# A nanobody against a bacterial TIGR02450 family Trp-rich protein

Let's begin with a phenylalanine, set in a loop of our target with nanobody side chains gathered around it. That target is a bacterial TIGR02450 family Trp-rich protein.

Target sequence: MSTKVTDYLAEKIVWRKTADPKHPYMAEVEGEKCVIRLNDFPDEHLYTLIVNEVEIADFDDWSAQWSRP

Starting nanobody: QLQLVESGGGLVQAGGSLRLSCTASGSIGPMGWFRQGPGKEREFVAVITWRWGLTYYVDSVKGRFTISRDNAKNTLYLQMNSLKSEDTAVYYCAARDKGRTPITKYWGKGTRVTVSS

The two are predicted to dock like this:
């Protein structure tokens, strides 16, 4: 789990906003569907990274390698 | 040890505006606002992330409230426009630590907002 987080946090990902308020961002990275889920602040980390429907990592801030339009 | 101090609450007429502030005693991660109205449970209002400034709001305040932050001043703001009587509540600042370590969360003491009709 932590190894996968490191890999995606190091990836240059351009996120697109979705119409789903629970999953506000998505991207496709080398054929994998990546989704950011919004969690219950402050009791949980603000975000969970989901890749191909698998929860990979929880985090509060985006990677410096990531961008959004 | 990290402390959150809210200010800016008061009495305001419906349709009016108010700006709340919350100052953190140190550097902090995501910050947000919660509120607790009379006879109600505390509810989420808005949150803003530290680095990118991404924002999320409860539906009932979208288009009326704006959350923002000034990281140089460790200060969180809530601009509340087009206030309604339903917005009457004690507003609480909430925050989480910046680190990757186990979750530490912080709450302020609250600032009271009363919206009169």
């Amino acid at each position: 789990m932590s190894t996968k987080v490191t890999d995606y946090l190091a990836e240059k990902i351009v996120w697109r906003k979705t119409a789903d308020p629970k999953h506000p961002y998505m991207a496709e990275v080398e054929g994998e569907k990546c989704v950011i889920r919004l969690n219950d602040f402050p009791d949980e980390h603000l975000y969970t990274l989901i890749v191909n429907e698998v929860e990979i990592a929880d985090f509060d801030d985006w990677s410096a390698q990531w961008s959004r339009p | 040890q990290l402390q959150l101090v809210e200010s800016g609450g008061g009495l305001v007429q419906a349709g009016g505006s108010l700006r709340l502030s919350c100052t953190a005693s140190g550097s902090i991660g995501p910050m947000g606002w919660f509120r607790q109205g009379p006879g109600k449970e505390r509810e989420f209002v808005a949150v803003i992330t530290w680095r990118w400034g991404l924002t999320y709001y409860v539906d009932s305040v979208k288009g009326r409230f704006t959350i923002s932050r000034d990281n140089a001043k460790n200060t969180l703001y809530l601009q509340m426009n087009s206030l309604k009587s339903e917005d009457t509540a004690v507003y609480y600042c909430a925050a989480r630590d910046k680190g990757r370590t186990p979750i530490t969360k912080y709450w302020g003491k609250g600032t009271r907002v009363t919206v009169s009709s």

Every structure here, and every gain, loss or tie, is computed rather than measured. Numbering runs sequentially along each chain, with no antibody scheme.

The phenylalanine is target Phe41, met by binder Pro30, Phe34, Val47, Ala94 and Arg96. Nearby, binder residues 50 to 54 lie along target Asp61 and Trp62. Each variant makes its swaps in the nanobody, building on the best design so far.

## Gly32Phe, Trp52Asn and Tyr56Ile

This variant is predicted to leave the nanobody less able to bind. Beforehand, binder Gly32 grazes target Phe41, binder Trp52 rests against target Trp62, and binder Tyr56 hydrogen-bonds to target Tyr47. Afterward there is no reliable placement, so we cannot apportion blame. We keep the start.

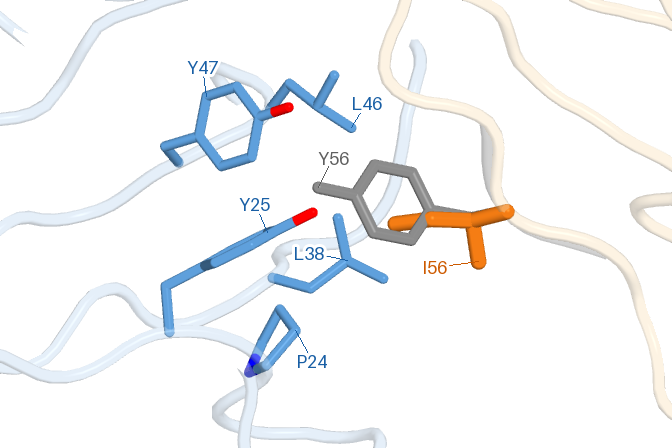
Tyr56Ile on the earlier pose, with the old side chain gray, the new one orange, and target residues including Leu38 and Tyr47 blue. Throughout, dashed lines are the polar contacts of just the one model drawn; the text goes by what most predictions agree on, which may be fewer bonds.

## Ile103Glu

Relative to the start, Ile103Glu makes the modelled interaction stronger. The isoleucine only brushes target Pro42 and His45, and the glutamate finds no lasting partner. Binder Arg96 does pick up target Glu44, but the contacts don't really explain the gain. We carry Glu103 forward.

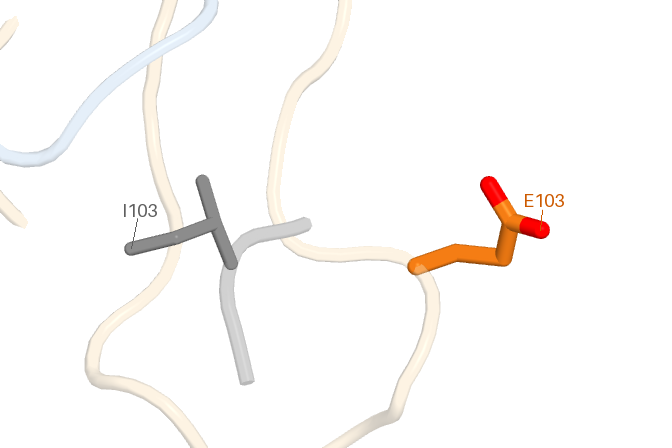
Ile103Glu, with the old binder laid onto the new pose and no target residue near enough to draw.

## Thr49Tyr

Once Thr49Tyr is made, the predicted interaction is badly undermined. The small threonine sits against target Tyr47, in a strand, while the variant has no dependable pose. An aromatic ring may simply be too large here, and Thr49 stays.

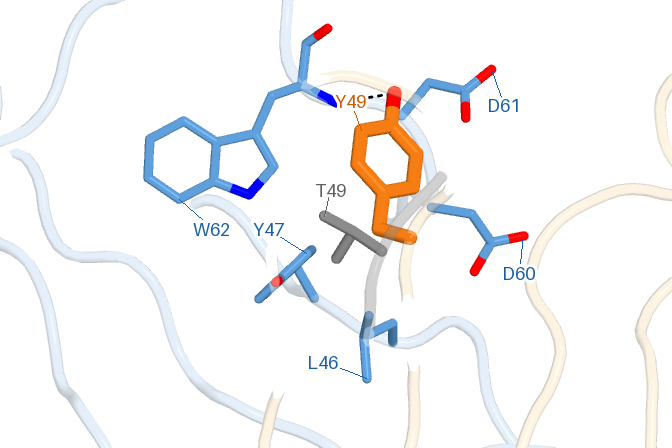
Thr49Tyr beside target Tyr47, Asp61 and Trp62.

## Pro30Lys

The Pro30Lys variant, set against the best design so far, is computed to be a far weaker binder. Proline touches target Phe41 and Asp60. You might expect lysine to pair with that aspartate, but no convincing complex emerges. Perhaps a long, charged chain fits poorly beside the phenyl ring.

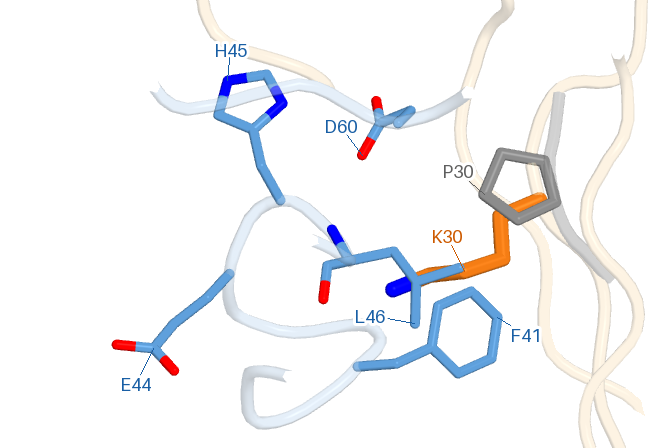
Pro30Lys on the earlier pose, near target Phe41 and Asp60.

## Pro30Ala and Tyr56Val

This variant is expected to leave the nanobody much better able to bind. Alanine keeps proline's contacts with target Phe41 and Asp60. Valine keeps target Leu38 but gives up Pro24, Tyr25 and the hydrogen bond to Tyr47.

Elsewhere some packing is lost, but binder Trp52 gains target Arg68 and a hydrogen bond to the target's Trp66 backbone, and binder Leu54 reaches target Tyr25. Smaller side chains may let this stretch settle differently, though neither swap earns the credit alone. We keep both.

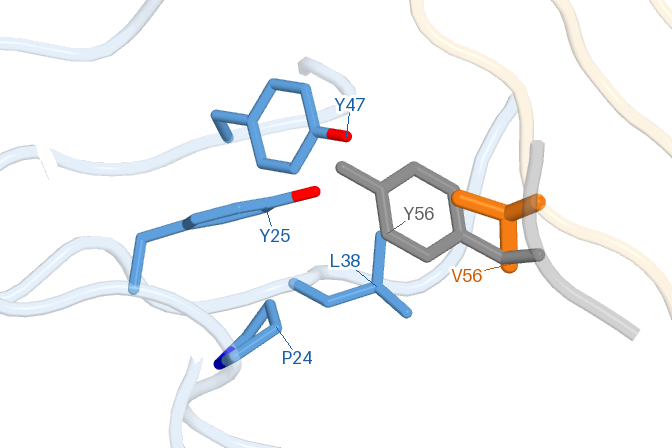
Tyr56Val with target Pro24, Tyr25, Leu38 and Tyr47.

## Trp50Ser, Trp52Asp and Val56Tyr

Relative to the best design so far, these swaps make the predicted interaction far weaker. Both binder tryptophans make backbone hydrogen bonds to target Asp61, and Trp52 also lies against target Trp62, Ser67 and Arg68; the valine touches target Leu38. The variant cannot be placed reliably. Losing so much aromatic surface is a plausible cause.

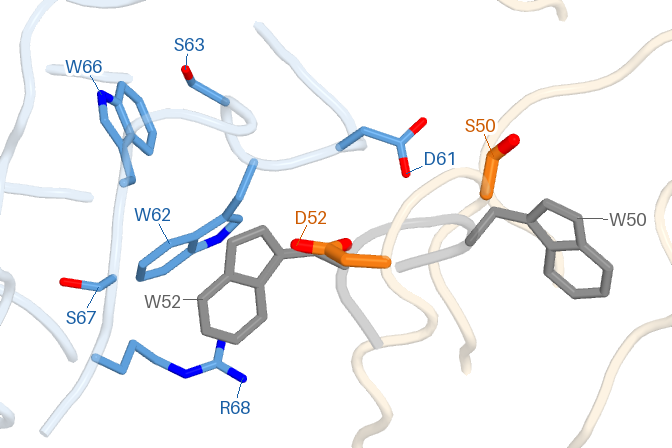
Trp52Asp and Trp50Ser near target Asp61, Trp62 and Arg68.

## Thr49Ser and Leu54Ile

Once these swaps are made, the modelled interaction is severely undermined. Serine still touches target Asp61 but loses threonine's hydrogen bond to it. Isoleucine holds target Trp62 and Arg68 while losing Tyr25 and Tyr47, and binder Trp52 rearranges its contacts. Even a missing methyl or a shifted branch may matter, although we can't separate the two.

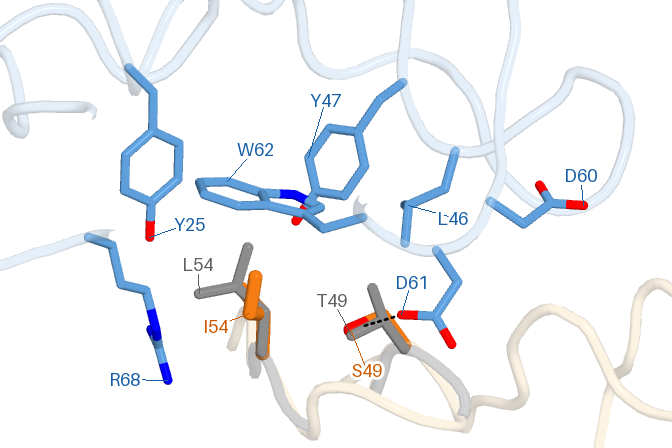
Leu54Ile and Thr49Ser among target Tyr25, Tyr47, Asp61 and Trp62.

## Gly32Phe and Arg96His

Set against the best design so far, this variant is a far weaker binder in the prediction. Binder Arg96 runs along the target's Phe41 loop, bonds to its Pro42 backbone and forms a salt bridge with its Asp60. With the swaps, no trustworthy pose appears. Histidine may lack the reach, and a ring replacing glycine may crowd target Phe41.

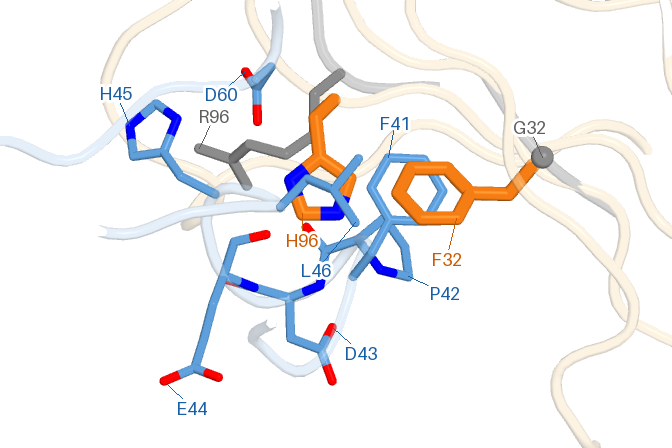
Arg96His and Gly32Phe on the earlier pose, with target Phe41, Pro42 and Asp60.

## Arg96Lys

The Arg96Lys variant is predicted to leave the nanobody much less able to bind. Lysine retains the hydrogen bond to the target's Pro42 backbone, but loses target Glu44, His45 and the Asp60 salt bridge. Binder Thr49 also loses its bond to target Asp61. So positive charge alone seems insufficient; arginine's broad, flat tip probably matters.

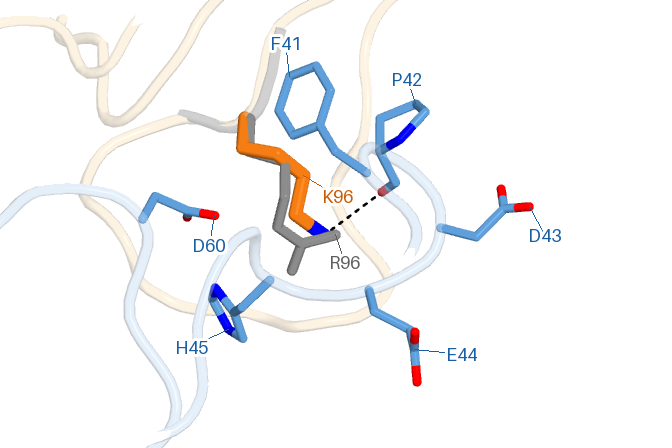
Arg96Lys against target Pro42, Glu44, His45 and Asp60.

## Val47Tyr and Trp52Tyr

Relative to the best design so far, this pair makes the computed interaction far weaker. Binder Val47 nestles against target Phe41 and Leu46, while binder Trp52 lines the target's Trp62 loop. Both patches change at once, and without a credible pose the contacts cannot tell us which suffers.

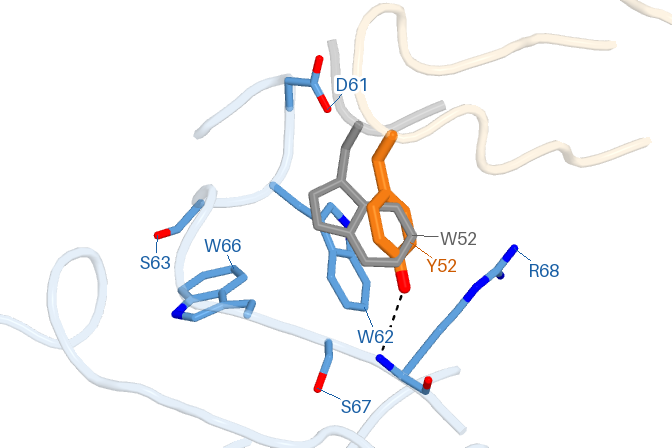
Trp52Tyr near target Trp62, Trp66 and Arg68.

## Gly32Ala, Arg51Asn and Val56Ile

Once these swaps are made, the predicted interaction is strengthened. Alanine presses against target Phe41, which glycine hardly reaches. Asparagine preserves the backbone hydrogen bond to target Asp61, and isoleucine stays on target Leu38. Binder Arg96 gains a bond to the target's Asp43 backbone while leaving its Asp60. The added methyl at position 32 may fill a small gap, but no swap is tested alone. All three go forward.

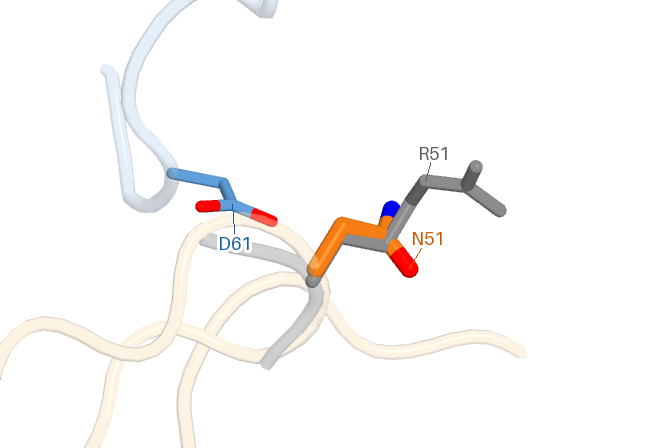
Arg51Asn beside target Asp61.

## Asn51Lys, Trp52Asp and Ile56Tyr

This variant, set against our new best, is expected to be a far weaker binder. Lysine keeps the backbone bond to target Asp61, aspartate forms a salt bridge with target Arg68, and tyrosine hydrogen-bonds to target Tyr47. But tryptophan's contacts with target Ser63, Trp66 and Ser67 vanish, and the new polar pairs apparently don't compensate.

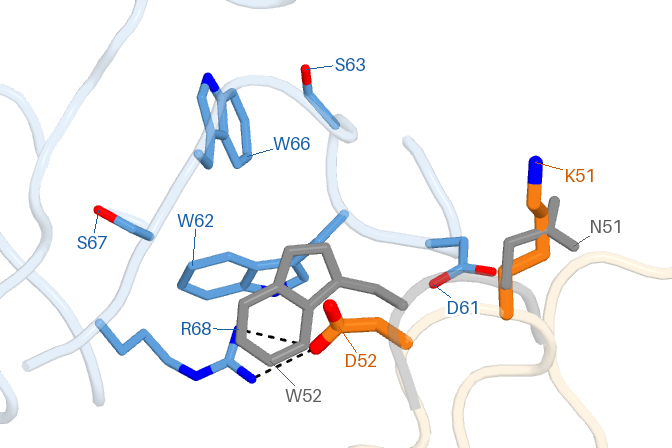
Trp52Asp and Asn51Lys with target Asp61, Trp62 and Arg68.

## Ala30Thr and Trp52Gly

This variant is modelled as leaving the nanobody much less able to bind. Threonine keeps target Phe41 and adds a hydrogen bond to target Asp60. Glycine, however, holds on to none of tryptophan's partners in the target's Trp62 loop, which is the likelier source of the loss.

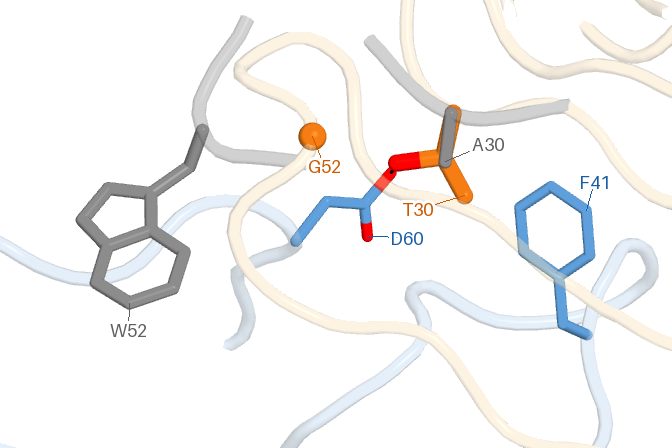
Trp52Gly and Ala30Thr, with the old binder laid onto the new pose and target Phe41 and Asp60 drawn.

## Asn51His and Trp52Val

Relative to the best design so far, these swaps make the predicted interaction weaker. Both positions keep their backbone bonds to target Asp61, and valine still meets target Trp62. It seems too short, though, to follow tryptophan out to target Trp66, Ser67 and Arg68.

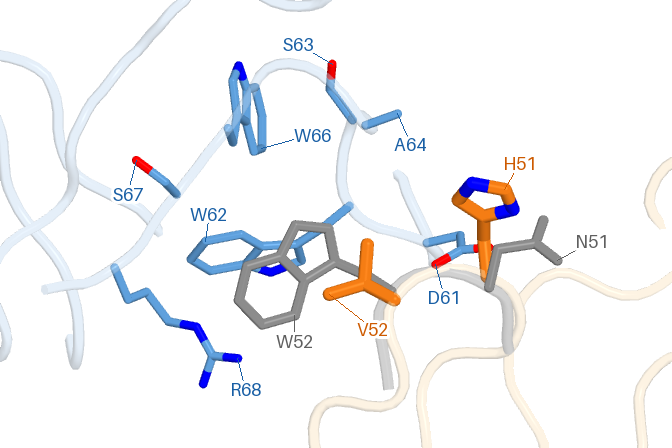
Trp52Val and Asn51His alongside target Asp61, Trp62 and Trp66.

## Arg96Gly

Once Arg96Gly is made, the computed interaction is deeply undermined. Arginine spans target Phe41 to His45, bonding to the backbone at Pro42 and Asp43. Without it, the nanobody finds no clear seat. Together with the lysine result, this suggests that arginine anchors the loop.

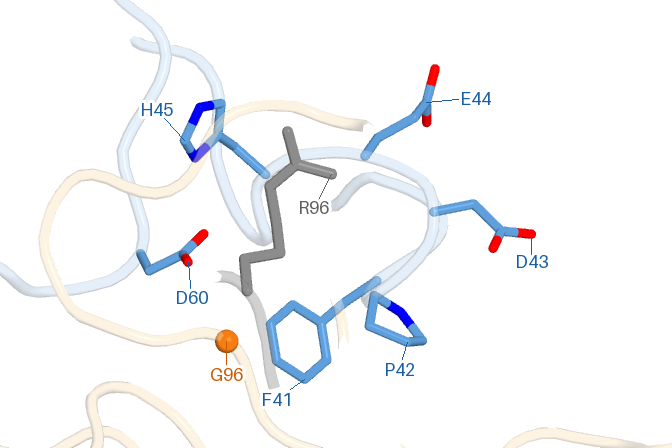
Arg96Gly facing target Phe41, Pro42, Asp43 and His45.

## Ala30Ile, Ala94Tyr and Lys105Ile

Set against the best design so far, this variant is predicted to be a far weaker binder. The larger residues at 30 and 94 add contacts around target Phe41. Yet binder position 105 loses its salt bridge to target Asp43, and binder Trp52 loses hydrogen bonds to target Asp61 and Ser63. Added bulk, lost charge or both could be responsible.

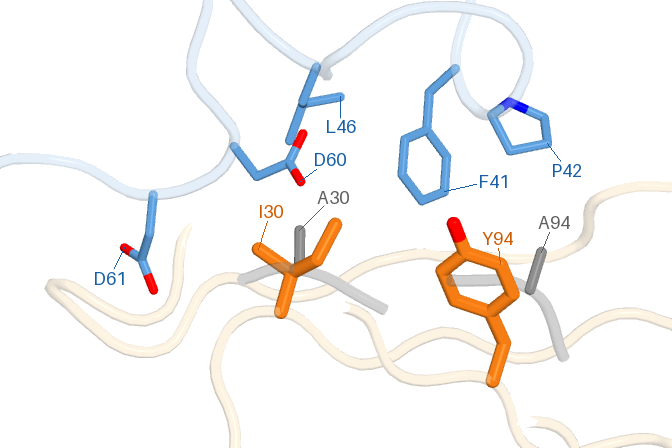
Ala30Ile and Ala94Tyr around target Phe41, Pro42 and Asp60.

## Trp52Tyr

The Trp52Tyr variant is expected to leave the nanobody about as able to bind. Tyrosine keeps target Asp61, Trp62 and Trp66, while losing Ser63, Ser67 and Arg68; binder Glu103 gains a hydrogen bond to target His45. Another large aromatic seems adequate, which casts suspicion on Val47Tyr in the earlier pair, although the background differs. Trp52 stays.

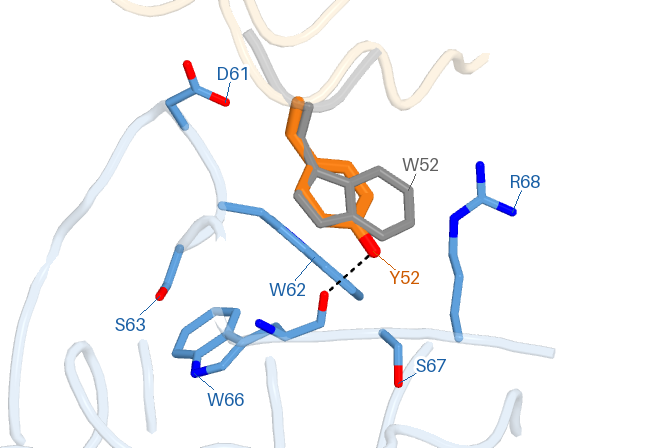
Trp52Tyr with target Asp61, Trp62 and Trp66.

## Pro30Ala, Gly32Ala, Arg51Asn, Tyr56Ile and Ile103Glu together

These swaps give the best design overall, predicted to bind far better than the start, with a confidently modelled interface.

Final sequence: QLQLVESGGGLVQAGGSLRLSCTASGSIGAMAWFRQGPGKEREFVAVITWNWGLTIYVDSVKGRFTISRDNAKNTLYLQMNSLKSEDTAVYYCAARDKGRTPETKYWGKGTRVTVSS

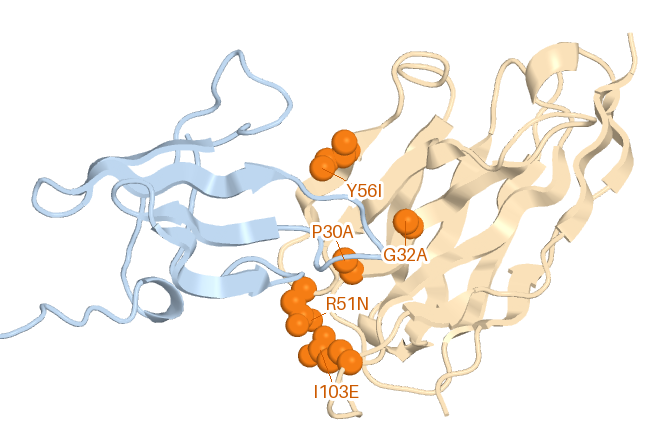
The whole complex, with the target pale blue, the binder pale orange and side chains that differ from the start as orange spheres.

So what does this target want? Around its Phe41 loop, the predictions favor arginine at binder position 96 and compact side chains at 30, 32, 47 and 94. The best design also pairs binder Lys105 with target Asp43, and carries Glu103, whose benefit remains unexplained.

Along the target's Trp62 loop, they favor tryptophan or tyrosine at binder position 52, flanked by Thr49 and Leu54, with valine or isoleucine at 56 against target Leu38. Several of these preferences rest on combined swaps, so hold them loosely.

What they advise against is bulk beside target Phe41 or at binder position 49, a small residue at binder position 52, and replacing binder Arg96, even with lysine.